User: The target is phasin protein from Herbaspirillum.

Target sequence: MKDELNSALMLIQEQGHQIAQLAQMIEWNVAVREAHDTLIQSLMPLVKDNPEFKRTLEMSYQARLGYHLRQDVSNSFIQNYSACVNALLPKSLRFDEVTPQMPTGKK

Starting binder sequence: DEKEEIKEIIKKLESPYKDAKKAVKILEKLKERDEEKAEEDPDNKVPKAMVKQLEAVIKIAKKIAKVFEKLIKLLKEEAKELS

Backbone model:
Amino acid sequence: MKDELNSALMLIQEQGHQIAQLAQMIEWNVAVREAHDTLIQSLMPLVKDNPEFKRTLEMSYQARLGYHLRQDVSNSFIQNYSACVNALLPKSLRFDEVTPQMPTGKK
Amino acid sequence: DEKEEIKEIIKKLESPYKDAKKAVKILEKLKERDEEKAEEDPDNKVPKAMVKQLEAVIKIAKKIAKVFEKLIKLLKEEAKELS
Repeated sequence: MKDELNSALMLIQEQGHQIAQLAQMIEWNVAVREAHDTLIQSLMPLVKDNPEFKRTLEMSYQARLGYHLRQDVSNSFIQNYSACVNALLPKSLRFDEVTPQMPTGKK
Repeated sequence: DEKEEIKEIIKKLESPYKDAKKAVKILEKLKERDEEKAEEDPDNKVPKAMVKQLEAVIKIAKKIAKVFEKLIKLLKEEAKELS
């Protein structure tokens, strides 16, 4: 009984620290997102009408999407990746939305 | 002494309790920022999706903080009754 109480107290203490660690990880990732958004939105007006940029963007996006499909990540990750790419692009450059049941590249 | 053991447990719970409350505060501020971004640019779906994810994590963090609050309160009452 005393050993189980001590174990429960240690687990509860760990949970308090873990949720704070998770909050800090989320804060870090939001900061990374905003830093990338700042740079991309500063560059996008300079390149959005360049045909070479449009071609390399399409190639890079399709290659990265294929990589994610081969890595067997969750459907939500693939959809989130695609949505995040489109959020950085003017409407004329956006890609089609990824469906929830995208075929995998297992073969 | 039982009373002193309870006081030591309460002291050990204060740090993770403060951490859980800090987590709620950080996450609520991030949620408010993304709510504002969602209003400023409705075509950008990312801030609105992030708000939904933050709401789920905030709910968990608030539950954890409440567990500490209740536990510390109960232990303080027990220590008071052992005098």

Expert: Every structure and binding effect described here is a computational prediction, not a measurement.

User: If D19E/L30K/A61I/L71P goes into the binder, is the complex more or less stable?

Expert: Far less stable, by prediction. At the start, binder Asp19 hydrogen-bonds to target His17, Leu30 lies against target Ile26, Glu27 and Val30, Ala61 meets target Ile19, and Leu71 grazes target Leu9. The variant has no reliable docking position. Proline could disrupt the binder's second helix and lysine suits a largely hydrophobic patch poorly, but neither is tested alone.

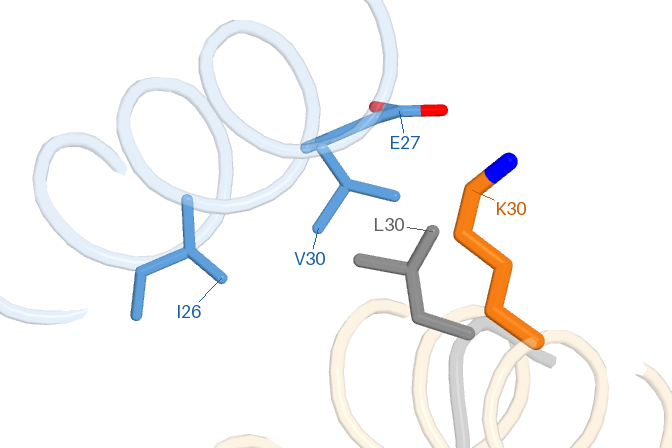
L30K beside target Ile26, Glu27 and Val30, with the old side chain gray, the new one orange and target residues blue. Here and below, any dashes link polar atoms that lie close in one sampled model; the text counts only contacts that most of the models share.

User: How would S15H/R33I fare against the baseline, still the starting design?

Expert: Likely worse. Both sit in the binder's first helix, where Ser15 brushes target His17 and Arg33 forms a salt bridge with target Glu34. Isoleucine cannot keep that bridge, but the variant's placement is too uncertain to say which mutation matters.

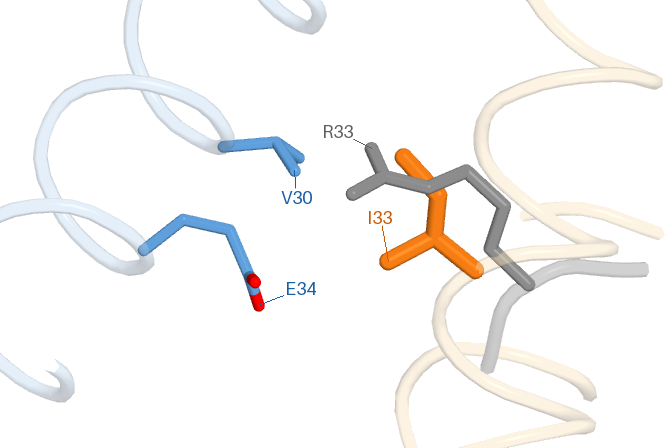
R33I with target Val30 and Glu34.

User: Does the binder bind better with I9R?

Expert: Yes, it is predicted to, and this becomes the baseline. Binder Ile9 rests on target Leu9, whereas arginine only skims target Leu5 and Asn6. Binder Leu13 also gains contact with target Gln13. A long side chain with a polar tip may suit this edge of the interface.

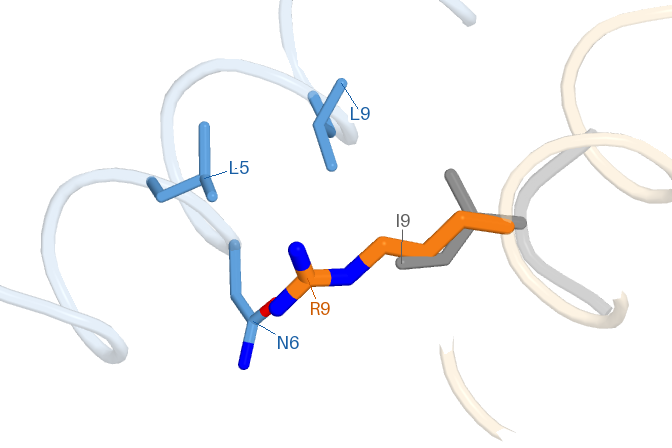
I9R with target Leu5, Asn6 and Leu9.

User: Is my colleague right that L13Y/D19E/L30A/D43P binds more poorly than the baseline?

Expert: Yes, according to the prediction. Binder Glu19 keeps the hydrogen bond to target His17, but Tyr13 gives up target Gln13, Ala30 hardly reaches target Ile26 and Val30, and Pro43, in the loop, loses the salt bridge to target Lys91. New contacts, including binder Lys37 pairing with target Asp37, apparently don't compensate.

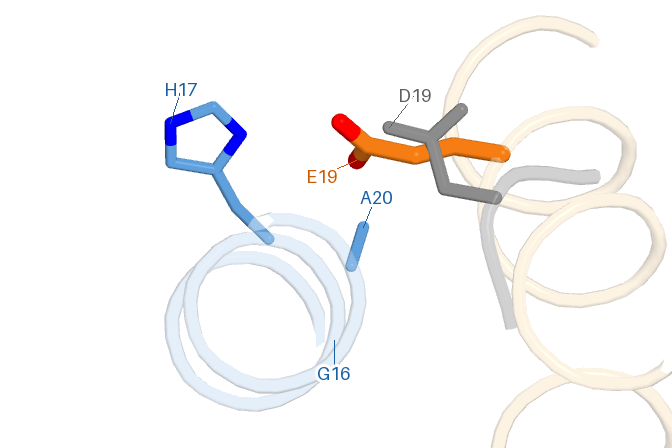
D19E with target Gly16, His17 and Ala20.

User: Suppose I introduce D19W. What happens to binding?

Expert: Predicted binding falls sharply. Binder Asp19 sits against target His17 and Ala20, hydrogen-bonding to the histidine. With tryptophan, no dependable complex emerges. The large ring probably fits badly so close to the target helix, and it cannot accept that hydrogen bond.

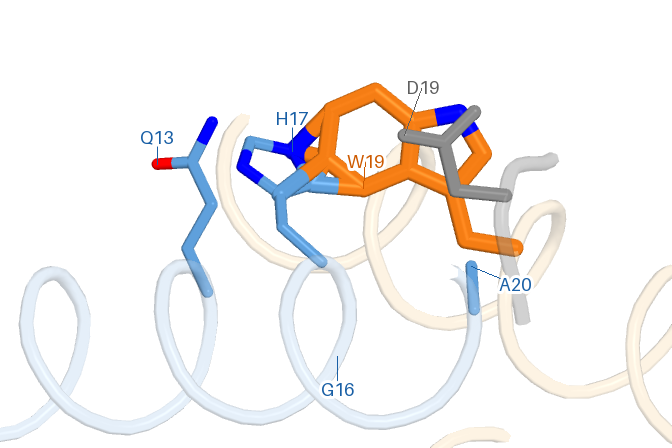
D19W with target Gln13, Gly16, His17 and Ala20.

User: Would you call the R9K variant a stronger or weaker binder?

Expert: Neither, as modelled, so Arg9 stays. Binder Lys9 leans on target Leu9 in place of arginine's light touch on Leu5 and Asn6. Both are long and positively charged, which may count for more than their exact contacts.

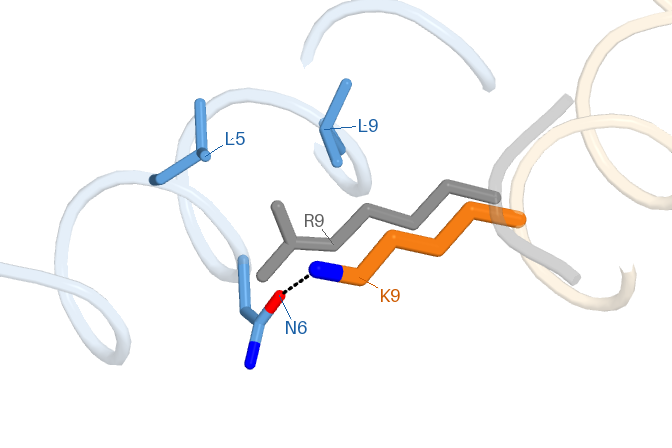
R9K with target Leu5, Asn6 and Leu9.

User: Is the complex more or less stable with D19A/N44D?

Expert: The prediction is much less stable. Alanine removes binder Asp19's hydrogen bond to target His17, while Asp44 puts a charge in the loop where Asn44 touches target Ala87. Either could explain why the variant finds no convincing position.

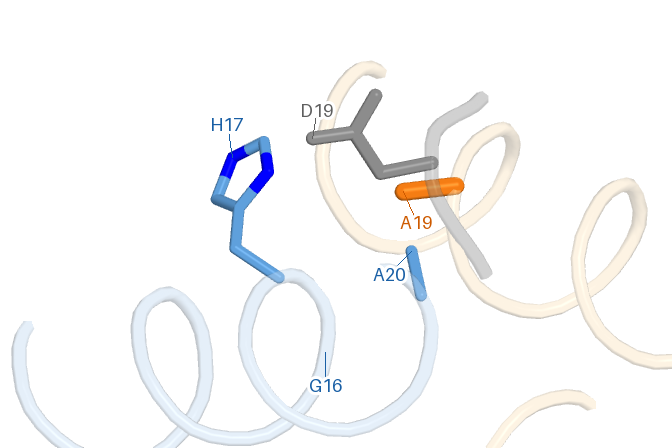
D19A with target Gly16, His17 and Ala20.

User: How would R9T/D19Q/V46W/V67Y compare with the baseline?

Expert: Likely far worse. In the baseline's second helix, Val46 meets target Cys84 and Val67 meets target Ile12, so aromatic rings could crowd both spots. The binder also loses the charges of Arg9 and Asp19. Without a trustworthy structure, these effects can't be separated.

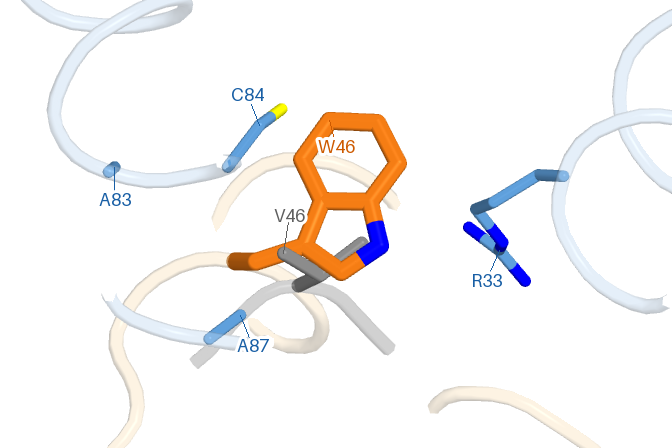
V46W with target Arg33, Ala83, Cys84 and Ala87.

User: Does P16G/F68A improve binding?

Expert: Yes, in the prediction, and both mutations carry forward. Binder Pro16 and Phe68 together cover target Ile12, Gln13, Gly16 and His17, a stretch their small replacements scarcely touch. Their neighbours take over: binder Lys12 reaches target Gln13, Leu13 shifts to target Ile12, and Ile64 gains target Gln15. Less bulk may let the helices settle together better.

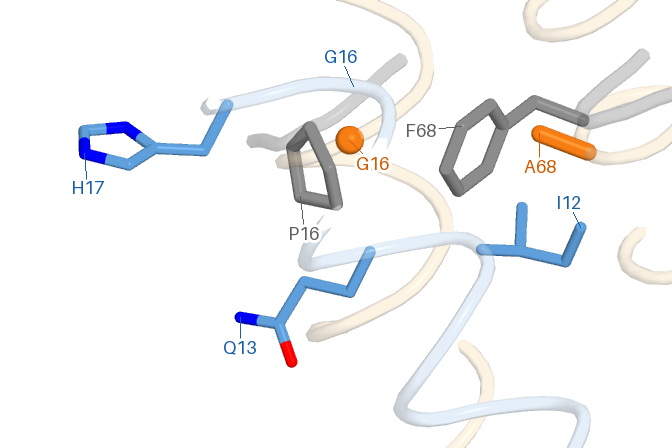
P16G/F68A with target Ile12, Gln13, Gly16 and His17.

User: My colleague thinks A20M binds more poorly than this baseline. Is that true?

Expert: Yes, it is predicted to bind far more poorly. Binder Ala20 just grazes target Gly16 and Ile19, and with methionine there is no reliable docking position. That light contact probably conceals a space too tight for a long side chain.

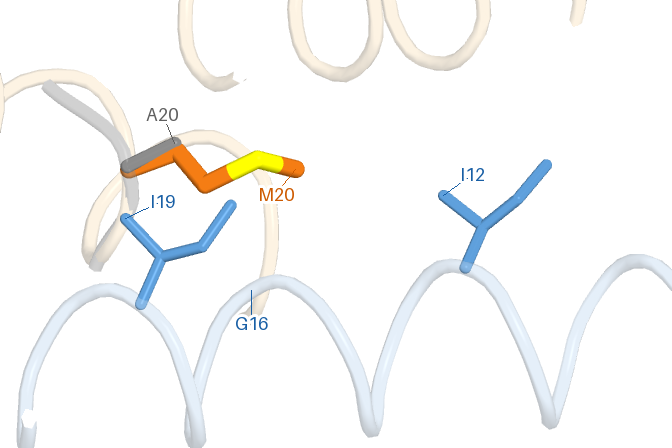
A20M with target Ile12, Gly16 and Ile19.

User: What happens to binding with A20G?

Expert: Computed binding decreases. Binder Gly20 still grazes target Gly16 and Ile19. Further along, binder Ala23 gains target Ala20, but binder Ile26 loses target Ala23. Alanine seems the best size of those tried, and it also supports a helix better than glycine.

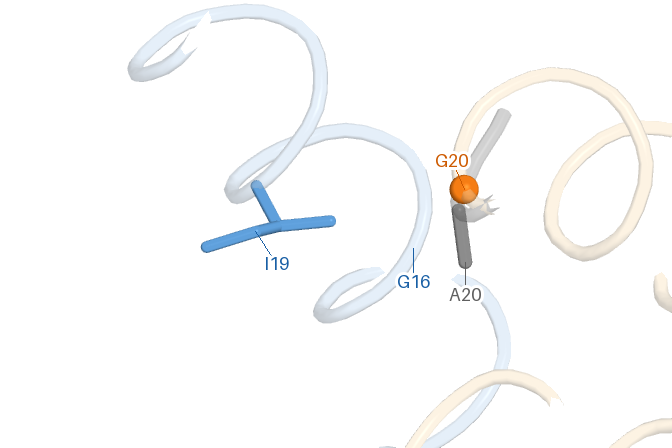
A20G with target Gly16 and Ile19.

User: Does L30V/R33Q make a stronger or weaker binder?

Expert: Neither, by prediction, so the baseline stands. Binder Val30 keeps target Glu27 and Val30 but loses target Ile26, as does binder Val57. Gln33 gives up the salt bridge to target Glu34, which now has binder Asp34's like charge nearby. The contacts don't explain the even result, but the bridge appears dispensable here.

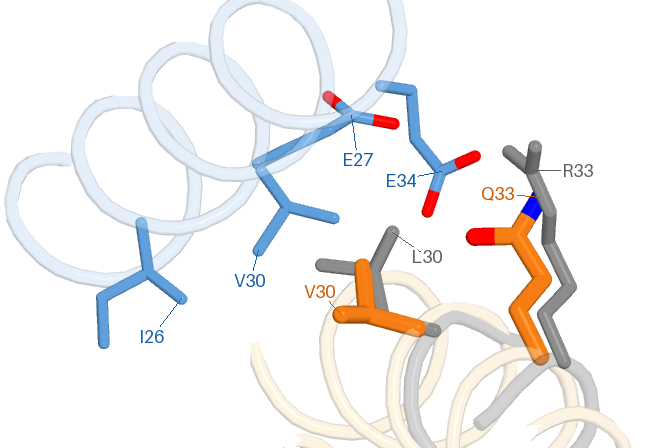
L30V/R33Q with target Ile26, Glu27, Val30 and Glu34.

User: Would G16D/L75Q make the complex more or less stable?

Expert: Far less stable, as computed. Where binder Gly16 makes little contact, aspartate presses on target Gln13 and Gly16 and hydrogen-bonds to the backbone of target Gly16 and His17. Binder Gln75 skims target Leu9, as leucine does, while binder Leu13 loses target Ile12. Burying a charge could cost more than the new bonds repay, though L75Q may contribute too.

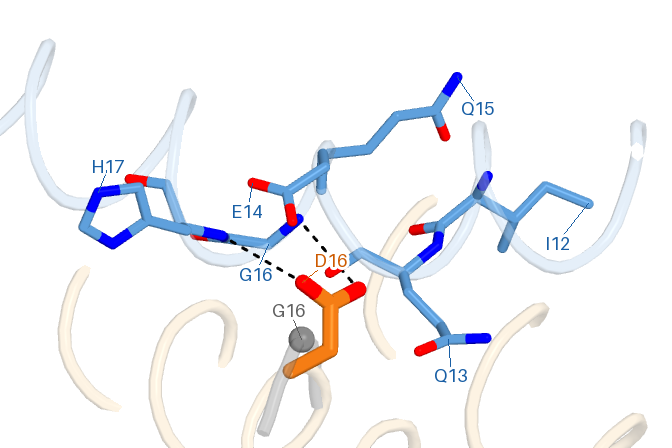
G16D with target Ile12, Gln13, Gly16 and His17.

User: How would G16P fare against the baseline?

Expert: Likely on par, so Gly16 stays. Binder Pro16 rests on target Ile12 and Gln13, while binder Leu13 loses its contact with target Ile12. Since restoring proline costs nothing evident, the earlier gain from P16G/F68A probably comes mainly from removing Phe68.

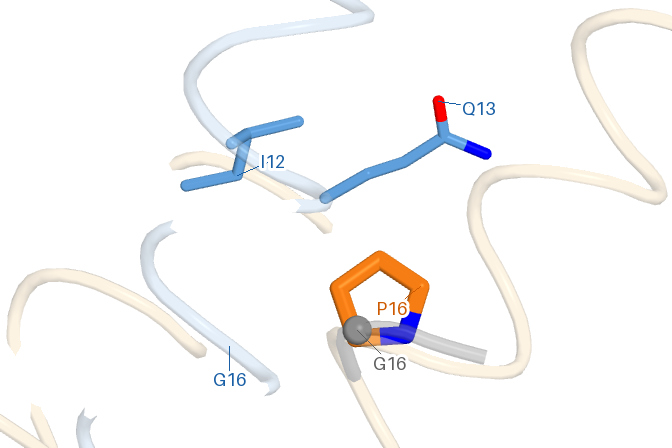
G16P with target Ile12, Gln13 and Gly16.

User: Is binding better with K12I?

Expert: Yes, predicted binding improves, making this the baseline. Binder Lys12 touches only target Gln13, whereas isoleucine also covers target Leu9 and Met10, hydrophobic partners that plausibly suit it. Binder Ser15 gains a hydrogen bond to target Gln13 and Glu5 a salt bridge to target Lys2, although Val67 and Leu71 slip away from the target.

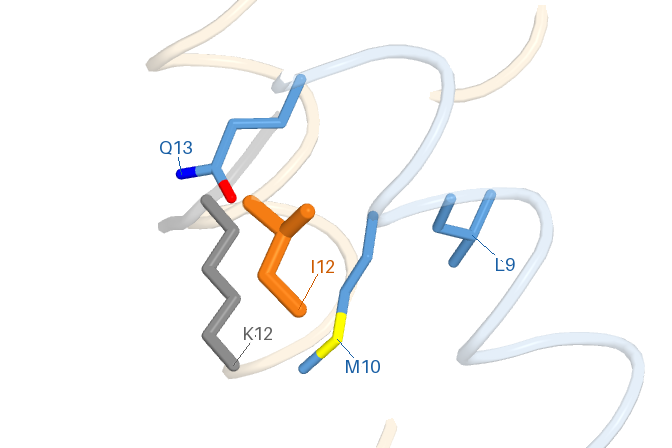
K12I with target Leu9, Met10 and Gln13.

User: Does D34E/A38V/A56P/V57L bind more poorly than the baseline, as my colleague thinks?

Expert: No, it is predicted to bind more strongly, and all four mutations are kept. Binder Glu34 preserves aspartate's salt bridge to target Arg33, and Leu57 meets target Leu22 where valine meets Ile19 and Ile26. Binder positions 38 and 56 have no lasting target contact before or after. Leucine's longer reach may help, but no mutation can be credited alone.

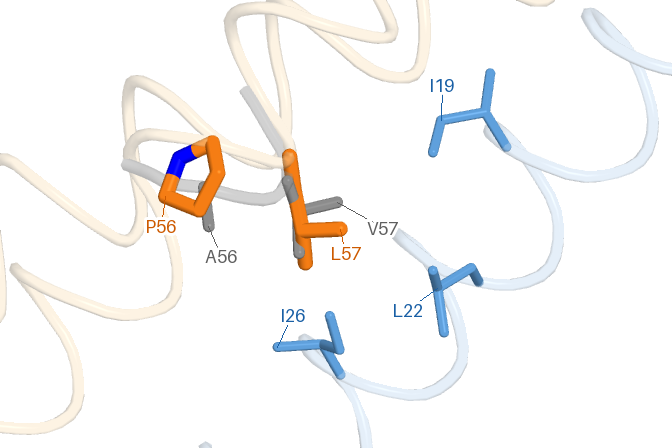
V57L and A56P with target Ile19, Leu22 and Ile26.

User: If I introduce I6T, what happens to binding?

Expert: It is expected to stay put, and Ile6 remains. Neither side chain at this position in the binder's first helix engages the target steadily, which fits the lack of change.

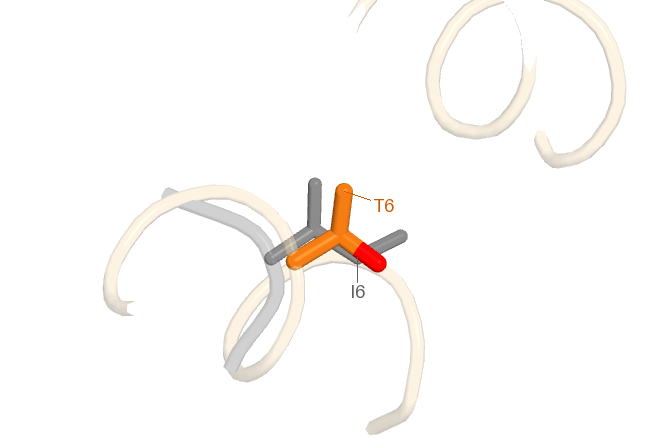
I6T, with no target residue close enough to draw.

User: Would you call the D1S variant stronger or weaker?

Expert: Neither; the prediction is comparable, so the baseline holds. The mutation removes a charge at the binder's N-terminus, where neither aspartate nor serine keeps contact with the target.

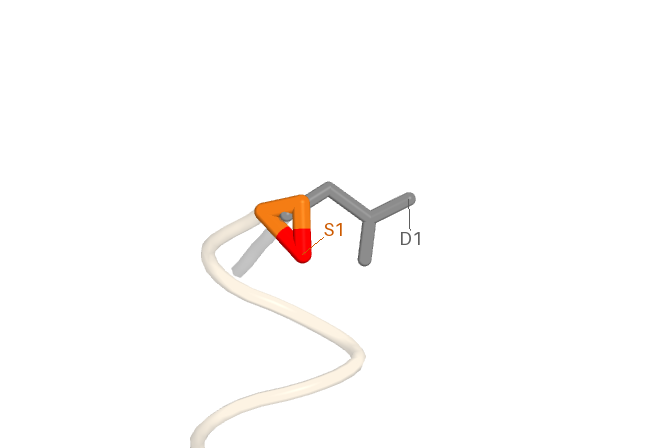
D1S, with no target residue close enough to draw.

User: Which design is best overall, and what does this target want from a binder?

Expert: The best carries I9R/K12I/P16G/D34E/A38V/A56P/V57L/F68A and is predicted to bind far better than the start, with a confidently modelled interface.

Final sequence: DEKEEIKERIKILESGYKDAKKAVKILEKLKEREEEKVEEDPDNKVPKAMVKQLEPLIKIAKKIAKVAEKLIKLLKEEAKELS

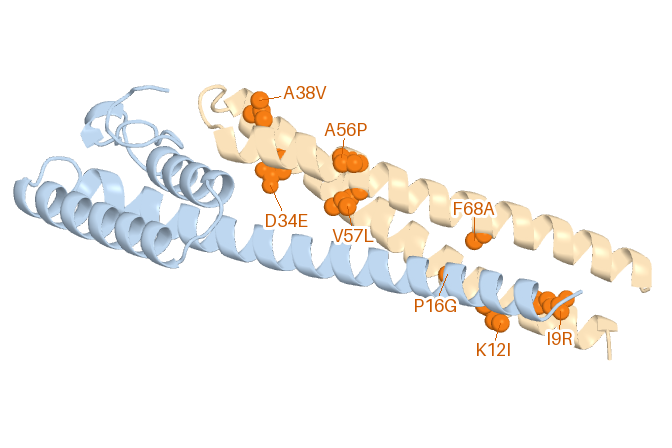
The final complex, with the target pale blue, the binder pale orange and side chains that differ from the start as orange spheres.

The predictions favor a hydrophobic strip along the target helix running from Leu5 to Glu34. Binder Ile12 and Leu13 cover target Leu9, Met10 and Ile12. Binder Ala23, Leu57, Ala61 and Ile64 gather around target Ile19 and Leu22, and binder Ile26, Leu27 and Leu30 continue from target Ala23 to Val30.

Near target Gly16, they favor compact binder residues: glycine or proline at 16, and alanine at 20 and 68. Binder Asp19, against target His17, is worth keeping, since every variant replacing it fares worse, though only tryptophan is tested alone.

At the edges, they favor arginine or lysine at binder position 9. Binder Glu34, Lys37, Asp43 and Lys45 pair with target Arg33, Glu34, Lys91 and Glu97 respectively, though the worth of each bridge is untested.

The predictions argue against bulk at binder positions 19 and 20, against glycine at 20 and, less certainly, against a buried charge at 16.